# Changes to an antibody Fv against the PNT domain of ETS homologous factor

The target is the PNT domain of ETS homologous factor from Pan paniscus.

Target sequence: STCNVSSGFFGGQWHEIHPQYWTKYQVWEWLQHLLDTNQLDASCIPFQEFDINGEHLCSMSLQEFTRAAGTAGQLLYSNLQHLKWNG

Starting Fv, numbered sequentially along each chain: VH: EVQLVQSGAEVKKPGESLKISCKGSGYTSILNIIGWVRQMPGKGLEWMGDIFVDISSTTYSEKFKVQVTISADKSISTAYLQWSSLKASDTAMYYCARLSLRINGQSVPVFAYWGQGTLVTVSS VL: DIVMTQTPLSLSVTPGQPASISCRSSQSLLAPDGDNYLHWYLQKPGQSPQLLIYKASNRLSGVPDRFSGSGSGTDFTLKISRVEAEDVGVYYCSQHTESSSTFGQGTKVEIK

Predicted starting complex, target first:
């Protein structure tokens, strides 16, 4: 085929990988982790707004997180910034 | 324990519609991602697509994206594979499988749990 | 899509003898975490596929230690040190990315 399809990102343990390399599955696992560790109901984080990979996730501003996730947006943004700078 | 139970075998005629199901149970997390895999008689395994059940987010094989619809009903933890108009070439075994193996609190994206298969026979 | 190529496509093995199956991918399966995301499945006659080896070399719990996986990047091998009657079936290598999944053609293992 002459049509190039982008290489898919392979799964891996999300906390061992810089967020910019996460697949969408790892983005979803990170969201699940935040629900679990903050003892939050699944409705508190809108997974449907994060059908994206890590590269896209890391490009989002605080305003974009707030638009996507409402009150949970600050939690997501601040946790992601911590992972981006410490990992 | 994780279990995937598929709907029963189907005998259909060309042109008929069909929707088969895969009901999951035993999950400990929200990440309920189900893949569909076709196996034609005497042939190997072919991935058709995945669905994240909780948000109905689908990814299709390029080969199958115009041939089938993958959907889900999260309220009953069920994924579906659907044809609007069956062809004789759709005769095959169809497996669902869960795309996740949890090891030490982390997930590996691999088909760790498989349904029993649904045999679909399409003939005049 | 990543093309997965298995060789041989068929093996006839004397009981107790070793078997070796090769899987080559068209792209590297080495992930940023240093692991290779190549998996091996067995489909026994009349049964659903079952996972044997995940991430190239990790045996799933309950899989006999006569099964071993190795390899890195684009070249992978599944070895059975002593083939038994219960090992008959079709072996598939596979990968799964966020955009697609592919299986090798399968290697049918039979006892002669």
């Amino acid at each position: 085929s002459t049509c190039n399809v982008s290489s898919g990102f392979f799964g891996g343990q999300w906390h061992e990988i810089h967020p910019q390399y996460w697949t969408k599955y790892q983005v979803w696992e990170w969201l699940q982790h935040l629900l679990d560790t903050n003892q939050l109901d699944a409705s508190c984080i809108p997974f449907q707004e994060f059908d994206i990979n890590g590269e896209h996730l890391c490009s989002m501003s605080l305003q974009e997180f707030t638009r996507a996730a409402g009150t949970a947006g600050q939690l997501l943004y601040s946790n992601l910034q911590h992972l981006k700078w410490n990992g | 324990e994780v279990q995937l139970v598929q709907s029963g075998a189907e005998v259909k005629k060309p042109g008929e519609s069909l929707k088969i199901s895969c009901k999951g149970s035993g999950y400990t997390s929200i990440l309920n991602i189900i893949g569909w895999v076709r196996q034609m008689p005497g042939k190997g395994l072919e991935w058709m697509g995945d669905i994240f059940v909780d948000i109905s987010s689908t990814t299709y094989s390029e080969k199958f994206k115009v041939q089938v619809t993958i959907s889900a009903d999260k309220s009953i933890s069920t994924a579906y594979l659907q044809w609007s108009s069956l062809k004789a070439s759709d005769t095959a075994m169809y497996y669902c499988a869960r795309l996740s193996l949890r090891i030490n609190g982390q997930s590996v994206p691999v088909f760790a749990y498989w349904g029993q298969g649904t045999l679909v026979t399409v003939s005049s | 899509d990543i093309v997965m190529t298995q060789t041989p496509l068929s093996l006839s093995v004397t009981p107790g003898q070793p078997a070796s199956i090769s899987c080559r991918s068209s792209q590297s399966l080495l992930a940023p975490d240093g692991d290779n995301y190549l998996h091996w499945y067995l489909q026994k006659p009349g049964q659903s596929p079952q996972l044997l080896i995940y991430k190239a070399s990790n045996r799933l719990s309950g899989v006999p230690d006569r099964f071993s996986g190795s390899g890195s990047g684009t070249d992978f091998t599944l070895k059975i040190s002593r083939v038994e009657a219960e090992d008959v079936g079709v072996y598939y290598c596979s990968q799964h990315t966020e955009s697609s999944s592919t299986f090798g053609q399968g290697t049918k293992v039979e006892i002669k």

All structures and binding outcomes here are computed predictions, not laboratory measurements.

## Round 1: heavy p.Gln106Asn

The model estimates that heavy p.Gln106Asn leaves binding about the same. This CDR-H3 change keeps the amide and shortens the side chain by one carbon. Neither version can be placed reliably on the target, so there are no contacts to compare. The starting design stays.

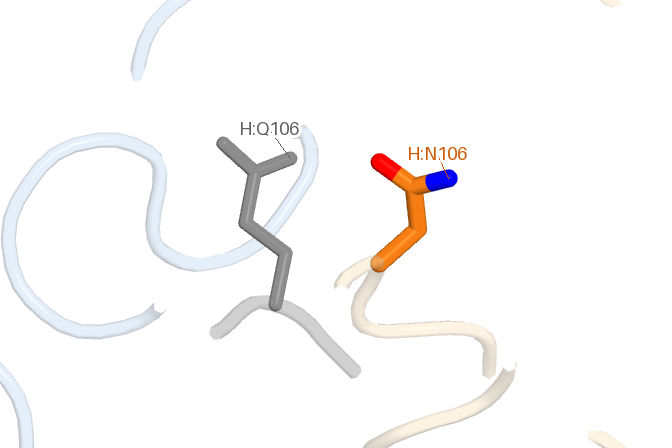
Heavy p.Gln106Asn, with the old binder overlaid on the new pose, has no target residue near enough to draw; close-ups show the old side chain in gray, the new in orange and target residues in blue. Each close-up shows one of several predicted models, with close polar atoms joined by dashes; a bond that most other predictions lack is treated as absent in the text.

## Round 2: light p.Ala31Tyr

Light p.Ala31Tyr seems to diminish predicted affinity slightly. It replaces a methyl group in CDR-L1 with a large phenolic side chain. The pose remains uncertain, leaving the small loss unexplained, and the change is dropped.

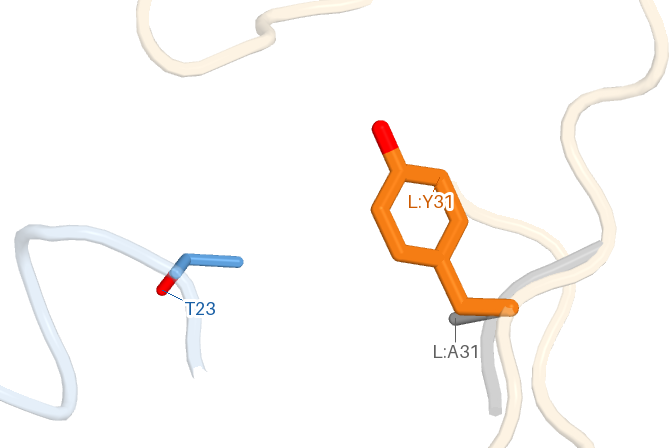
Light p.Ala31Tyr is shown with target Thr23, the old binder overlaid on the new pose.

## Round 3: heavy p.Asn104Asp

Introducing heavy p.Asn104Asp slightly increases the binder's predicted affinity. CDR-H3 gains a negative charge with almost no change in shape. The model now settles on a pose, but heavy Asp104 has no consistent target partner, so no direct contact accounts for the gain. This becomes the best design so far.

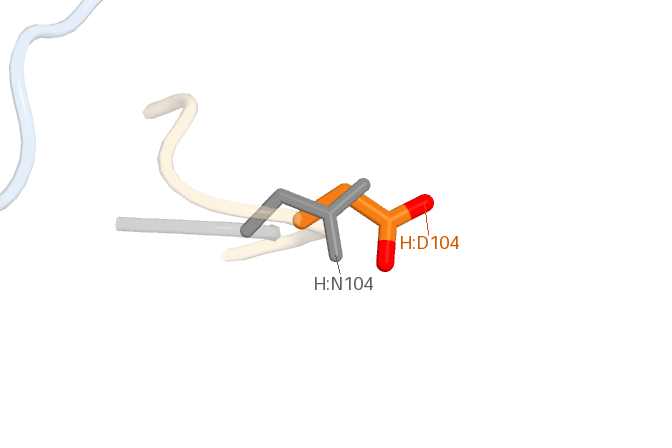
Heavy p.Asn104Asp is shown with the old binder overlaid on the new pose and no target residue in drawing range.

## Round 4: light p.Ala31Tyr

Light p.Ala31Tyr against the best design so far, which now carries heavy Asp104, is a tie in predicted binding. Light Ala31 makes no lasting contact with the target, and with tyrosine there the pose becomes uncertain again. The change is not kept.

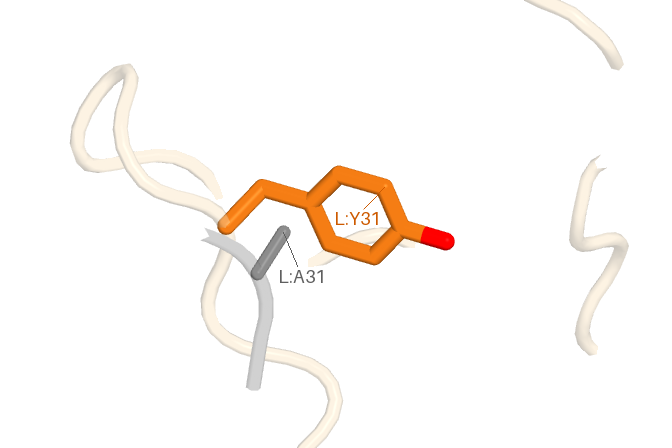
Light p.Ala31Tyr is shown with no target residue close enough to draw.

## Round 5: light p.Ala31Tyr/p.Thr97Asn/p.Ser99Asp

Given light p.Ala31Tyr/p.Thr97Asn/p.Ser99Asp, the model expects slightly improved binding. Light Tyr31 now rests against Thr23 in a target loop, a contact alanine lacks. In CDR-L3, light Asn97 grazes target Tyr25 as threonine does, and light position 99 still has no regular partner. Elsewhere, heavy Leu101 comes to lie against target Tyr25.

The added packing may explain the gain, but this round cannot assign it to any one change. All three are carried forward.

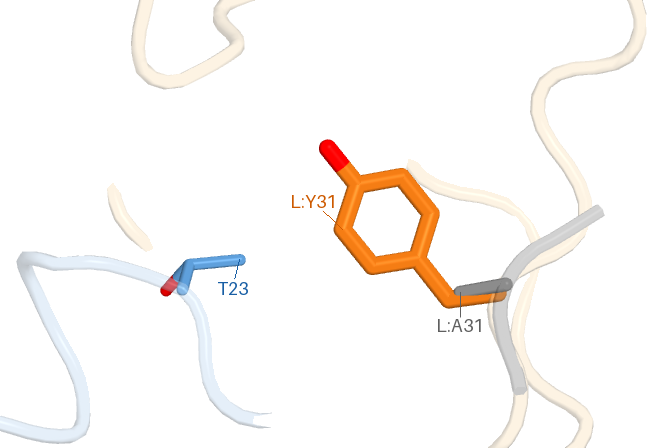
Light p.Ala31Tyr is shown beside target Thr23.

## Round 6: heavy p.Phe52Leu

For heavy p.Phe52Leu, predicted affinity is flagged as down. Heavy Phe52 in CDR-H2 sits against target Trp28 and Phe47, whereas the leucine variant has no dependable pose. Leucine is also hydrophobic, so these two aromatic residues may prefer the broad, flat surface of a ring. Phenylalanine stays.

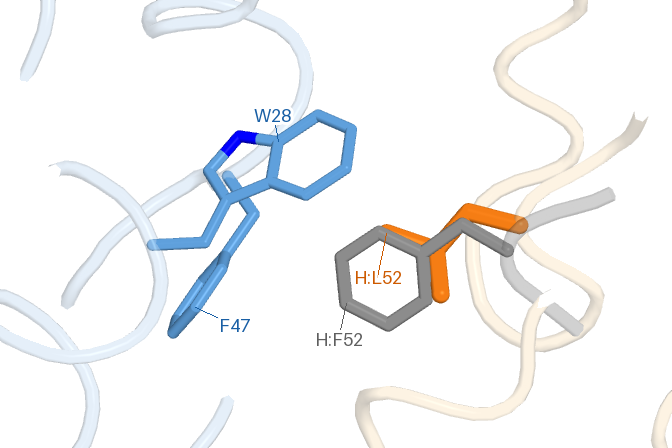
Heavy p.Phe52Leu is shown with target Trp28 and Phe47.

## Round 7: light p.Asp33Leu

The model estimates that light p.Asp33Leu makes little difference to binding. Light Asp33 in CDR-L1 only brushes target Gln13 and Ile17, while leucine lies against Glu16 and Ile17. Light Tyr37 gains packing with target Gln13, but light Pro32 loses target Tyr21. These gains and losses may cancel, and the change is set aside.

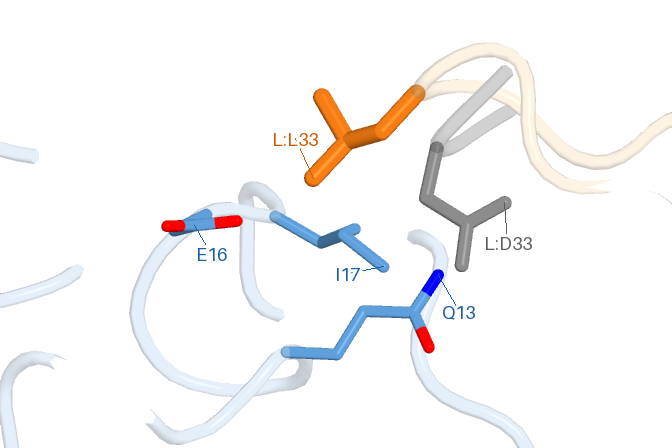
Light p.Asp33Leu is shown with target Gln13, Glu16 and Ile17.

## Round 8: light p.Tyr31Ala

Light p.Tyr31Ala seems to lower modelled affinity slightly. Removing the ring removes its contact with target Thr23, and the binder shifts. Heavy Leu101 leaves target Tyr25 and Glu29, and light Tyr37 loses a hydrogen bond to target Gln13, although heavy Gln106 now meets that residue.

This reversal isolates a small benefit from light Tyr31, which stays. Since tyrosine does not help in rounds 2 and 4, its value apparently depends on the accompanying CDR-L3 changes.

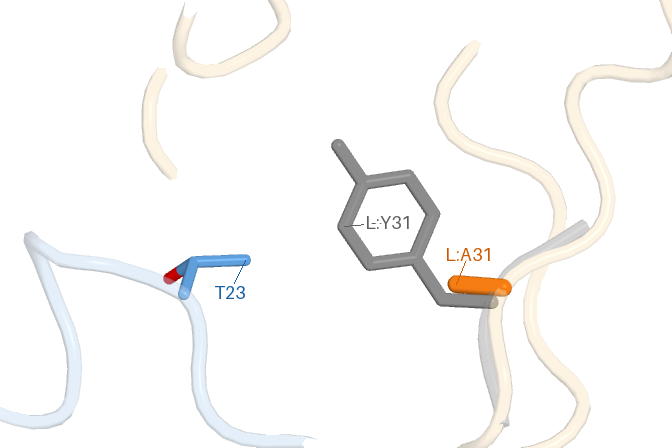
Light p.Tyr31Ala is shown beside target Thr23.

## Round 9: light p.Asn97Phe

Introducing light p.Asn97Phe greatly decreases predicted affinity. Light Asn97 only skims target Tyr25, yet with phenylalanine the model cannot place the binder reliably. A bulky ring may crowd the interface or distort CDR-L3, as a marginal contact need not mean spare room. Asparagine stays.

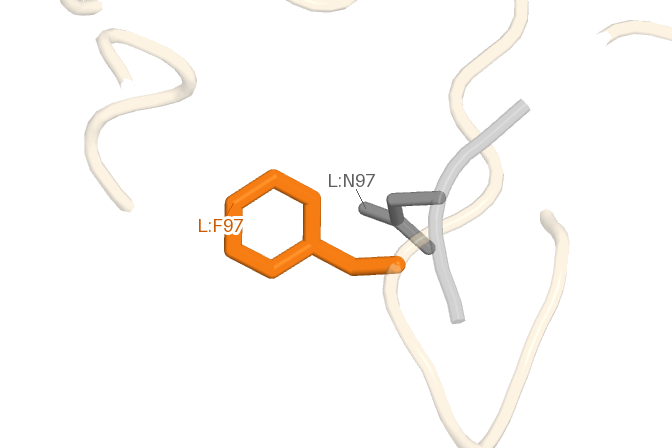
Light p.Asn97Phe is shown with no target residue in drawing range.

## Round 10: heavy p.Phe52Leu/p.Arg102Phe and light p.Asp33Gly

Heavy p.Phe52Leu/p.Arg102Phe with light p.Asp33Gly, set against the best design so far, leaves the predicted advantage with the existing design. Heavy Leu52 keeps target Trp28 but loses Phe47. In CDR-H3, heavy Phe102 trades arginine's hydrogen bond to the target Gly11 backbone for packing against target Phe9, Gly12 and Glu29. Light Gly33 loses aspartate's faint contacts.

Hydrogen bonds from light Tyr37 to target Gln13 and from light Glu98 to the target Lys24 backbone also disappear. The decline agrees with round 6, though any of the three changes could contribute. None is kept.

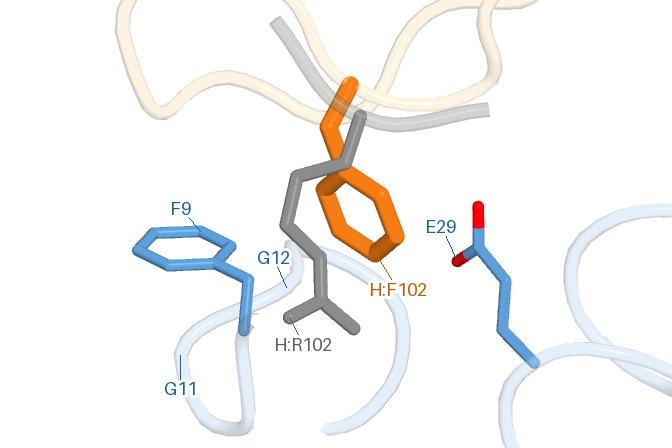
Heavy p.Arg102Phe is shown with target Phe9, Gly11, Gly12 and Glu29.

## Round 11: heavy p.Leu31His

Given heavy p.Leu31His, the model expects greatly diminished binding. Heavy Leu31 in CDR-H1 nestles among Trp28, Glu29, Gln32 and Phe47 on the target's helices, and with histidine no trustworthy pose emerges. A rigid, polar imidazole probably fits this partly aromatic surface less well than leucine, which stays.

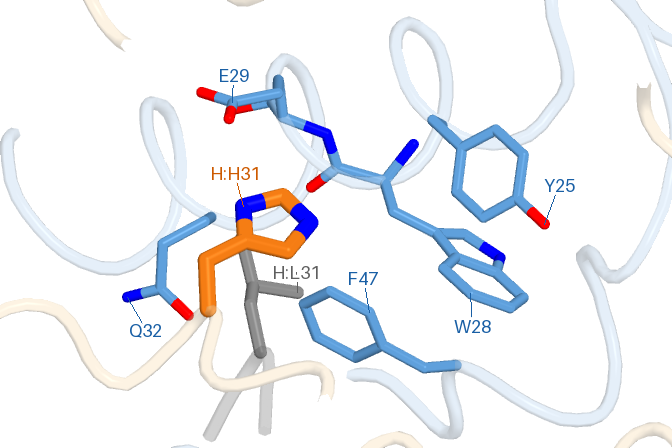
Heavy p.Leu31His is shown with target Tyr25, Trp28, Glu29, Gln32 and Phe47.

## Round 12: heavy p.Leu31Thr/p.Ser107Gln and light p.Pro32Trp

For heavy p.Leu31Thr/p.Ser107Gln with light p.Pro32Trp, predicted affinity reads slightly down. The smaller heavy Thr31 only grazes target Trp28, Glu29 and Phe47. In CDR-H3, heavy Ser107 touches target Gly12 and hydrogen-bonds to Glu29; glutamine instead bonds to the backbone of target Gln13 and Trp14 and lies against Gln13 and Glu29. Light Trp32 meets target Tyr21 as proline does, while light Glu98 loses a hydrogen bond to the target Lys24 backbone.

The new polar contacts may partly offset the looser packing at heavy position 31, but the effects cannot be separated. The set is dropped.

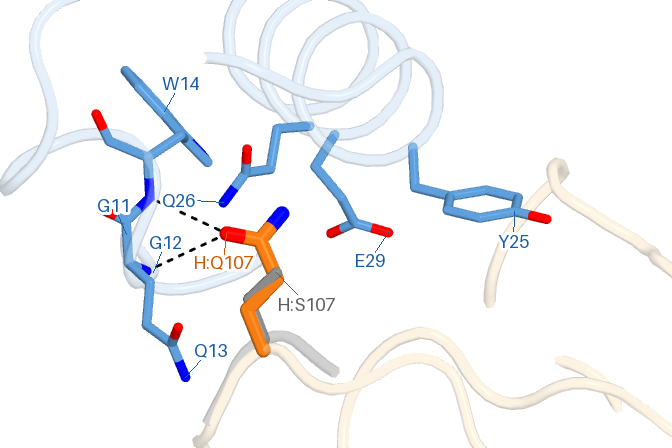
Heavy p.Ser107Gln is shown with target residues including Gly12, Gln13, Trp14 and Glu29.

## Round 13: heavy p.Asp54Tyr

The model estimates that heavy p.Asp54Tyr boosts binding greatly. Heavy Asp54 in CDR-H2 has no stable partner, whereas tyrosine lies against target Phe47. An aromatic ring plausibly covers this hydrophobic side chain far better than a carboxylate, which prefers water.

The gain comes even though heavy Ile33 loses its contact with target Tyr25 and light Tyr37 its hydrogen bond to target Gln13. This becomes the best design so far.

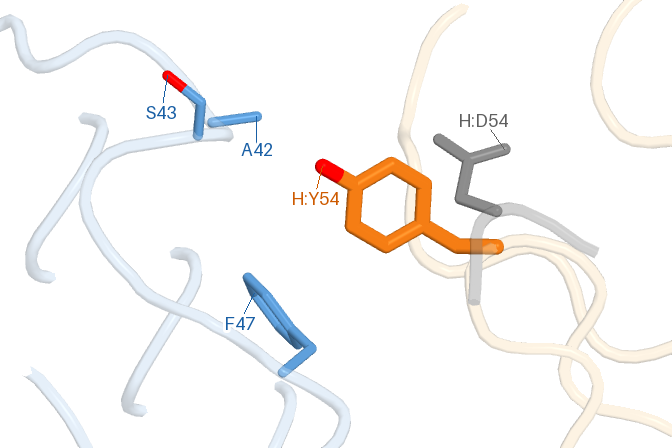
Heavy p.Asp54Tyr is shown with target Ala42, Ser43 and Phe47.

## Round 14: heavy p.Tyr54Leu and light p.Tyr31Ala/p.Asp99Ser

Heavy p.Tyr54Leu with light p.Tyr31Ala/p.Asp99Ser seems to diminish predicted affinity. Heavy Leu54 still reaches target Phe47. Light Tyr31 has no persistent target contact by this stage, nor does light Asp99 or either replacement. Heavy Leu31 and Ile33 gain contacts with target Phe47 and Tyr25 respectively, and heavy Arg102 bonds to the target Gly11 backbone.

The contacts do not readily explain the loss. A ring may suit target Phe47 better than leucine does, but the light changes could also act indirectly. None is carried forward.

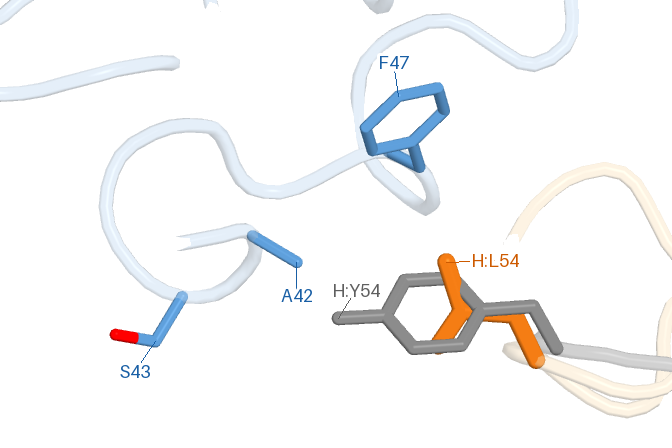
Heavy p.Tyr54Leu is shown with target Ala42, Ser43 and Phe47.

## Round 15: heavy p.Ile55Leu

Introducing heavy p.Ile55Leu sharply decreases computed affinity. Both isomers touch target Phe47 and Gln48, but their CDR-H2 neighbours fare differently. Heavy Tyr54 moves from target Phe47 to Ala42, and the hydrogen bonds from heavy Ser57 to target Asp51 and heavy Thr59 to target Lys24 vanish. New packing by heavy Leu31 and Ile33 does not compensate.

Isoleucine branches next to the backbone and may thereby hold the loop in a shape that lets its neighbours engage. It stays.

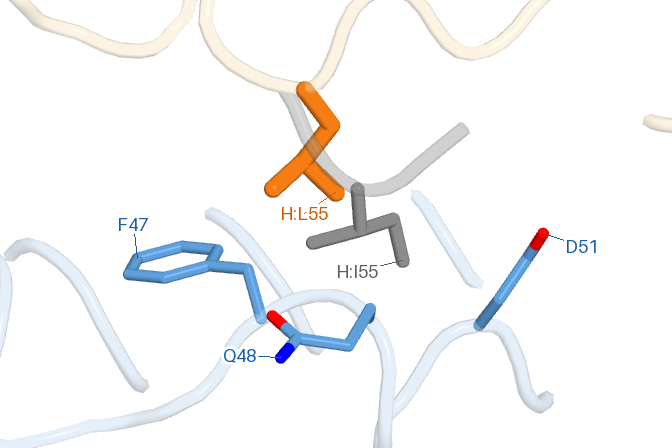
Heavy p.Ile55Leu is shown with target Phe47, Gln48 and Asp51.

## Round 16: light p.Glu98Gln

Light p.Glu98Gln against the best design so far comes out about even in predicted binding. Both versions of this CDR-L3 residue lie against target Thr23 and Lys24 and form the same backbone-mediated hydrogen bonds with Lys24, suggesting that the negative charge is dispensable. Elsewhere, heavy Arg102 gains a salt bridge with target Glu16, and heavy Ser107 loses its bond to target Glu29. Glutamate is retained.

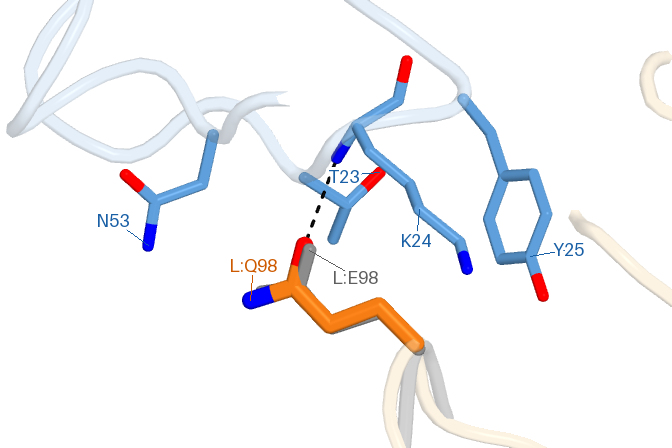
Light p.Glu98Gln is shown with target Thr23, Lys24, Tyr25 and Asn53.

## Round 17: heavy p.Asn32Asp/p.Arg102Thr and light p.Tyr31Ala

Given heavy p.Asn32Asp/p.Arg102Thr and light p.Tyr31Ala, the model expects diminished binding. Heavy Arg102 forms a salt bridge with target Glu29, which the short, neutral threonine scarcely reaches. Heavy position 32 in CDR-H1 has no regular partner either way. Light Ala31 brushes target Phe10 and Gly11, and light Pro32 loses target Tyr21, while heavy Ile33, Ile55 and Gly105 pick up contacts.

Losing the salt bridge is a plausible cause, though it is not isolated here. All three changes are dropped.

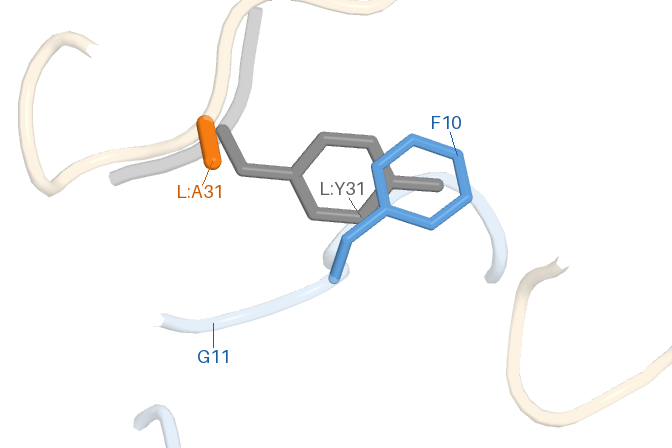
Light p.Tyr31Ala is shown with target Phe10 and Gly11, the old binder overlaid on the new pose.

## Round 18: heavy p.Leu31Tyr/p.Thr59Trp and light p.Glu98Tyr

For heavy p.Leu31Tyr/p.Thr59Trp with light p.Glu98Tyr, predicted affinity is flagged as far down. Heavy Tyr31 keeps leucine's partners and adds a hydrogen bond from its backbone to target Gln32. Heavy Trp59 replaces threonine's hydrogen bond to target Lys24 with packing across Lys24, Tyr25 and Trp28 and a bond to Tyr25. Light Tyr98 keeps target Thr23 but gives up Lys24, its backbone bonding to Tyr25 instead.

The binder moves: heavy Ser29 and Ile30 reach target Gln32, while heavy Tyr54 leaves target Phe47 and heavy Leu101 leaves target Tyr25 and Glu29. Together, the larger side chains may push the binder off its better contacts. None is kept.

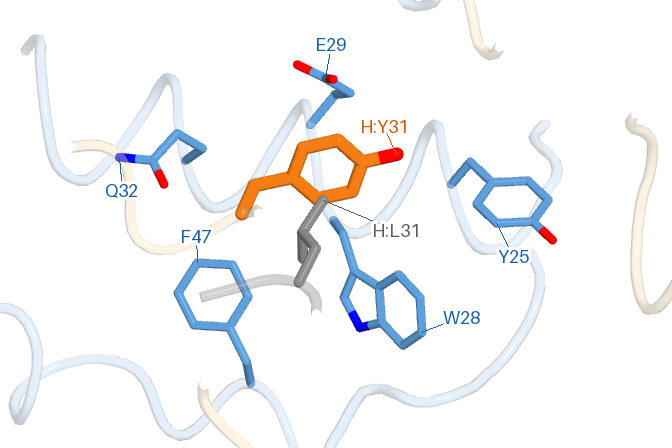
Heavy p.Leu31Tyr is shown with target Tyr25, Trp28, Glu29, Gln32 and Phe47.

## The final design

The overall best is the round 13 design, carrying heavy p.Asp54Tyr/p.Asn104Asp and light p.Ala31Tyr/p.Thr97Asn/p.Ser99Asp. It is predicted to bind far better than the start, with a confidently modelled interface.

Final sequence: VH: EVQLVQSGAEVKKPGESLKISCKGSGYTSILNIIGWVRQMPGKGLEWMGDIFVYISSTTYSEKFKVQVTISADKSISTAYLQWSSLKASDTAMYYCARLSLRIDGQSVPVFAYWGQGTLVTVSS VL: DIVMTQTPLSLSVTPGQPASISCRSSQSLLYPDGDNYLHWYLQKPGQSPQLLIYKASNRLSGVPDRFSGSGSGTDFTLKISRVEAEDVGVYYCSQHNEDSSTFGQGTKVEIK

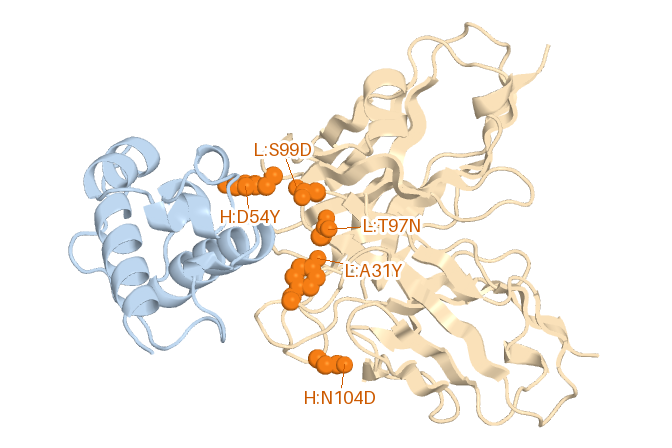
The whole final complex shows the target in pale blue, the binder in pale orange and the side chains that differ from the start as orange spheres.

## What this target wants from a binder

The predictions favor closely fitted hydrophobic cover for target Trp28 and Phe47, supplied by heavy Ile30, Leu31, Ile33, Phe52, Tyr54 and Ile55. Single changes support aromatic rings at heavy 52 and 54, leucine at heavy 31 and isoleucine at heavy 55. Nearby, target Tyr25 is met by heavy Leu99, Leu101 and Pro109 and light His96, and target Tyr21 by light Pro32, though none of these is tested alone.

Around this core, the favored design places polar partners: heavy Arg102 and Ser107 for target Glu29, heavy Ser57 for target Asp51, and heavy Thr59 and light Glu98 for target Lys24. Glutamine serves about equally well at light 98. Heavy Asp104 and, in one context, light Tyr31 bring slight predicted gains, although neither consistently touches the target in the final complex.

The predictions argue against histidine at heavy 31, leucine at heavy 52 or 55, aspartate at heavy 54 and phenylalanine at light 97. They favor keeping heavy Tyr54 against target Phe47 and the CDR-H2 hydrogen bonds intact over adding bulk that makes new contacts but displaces the binder.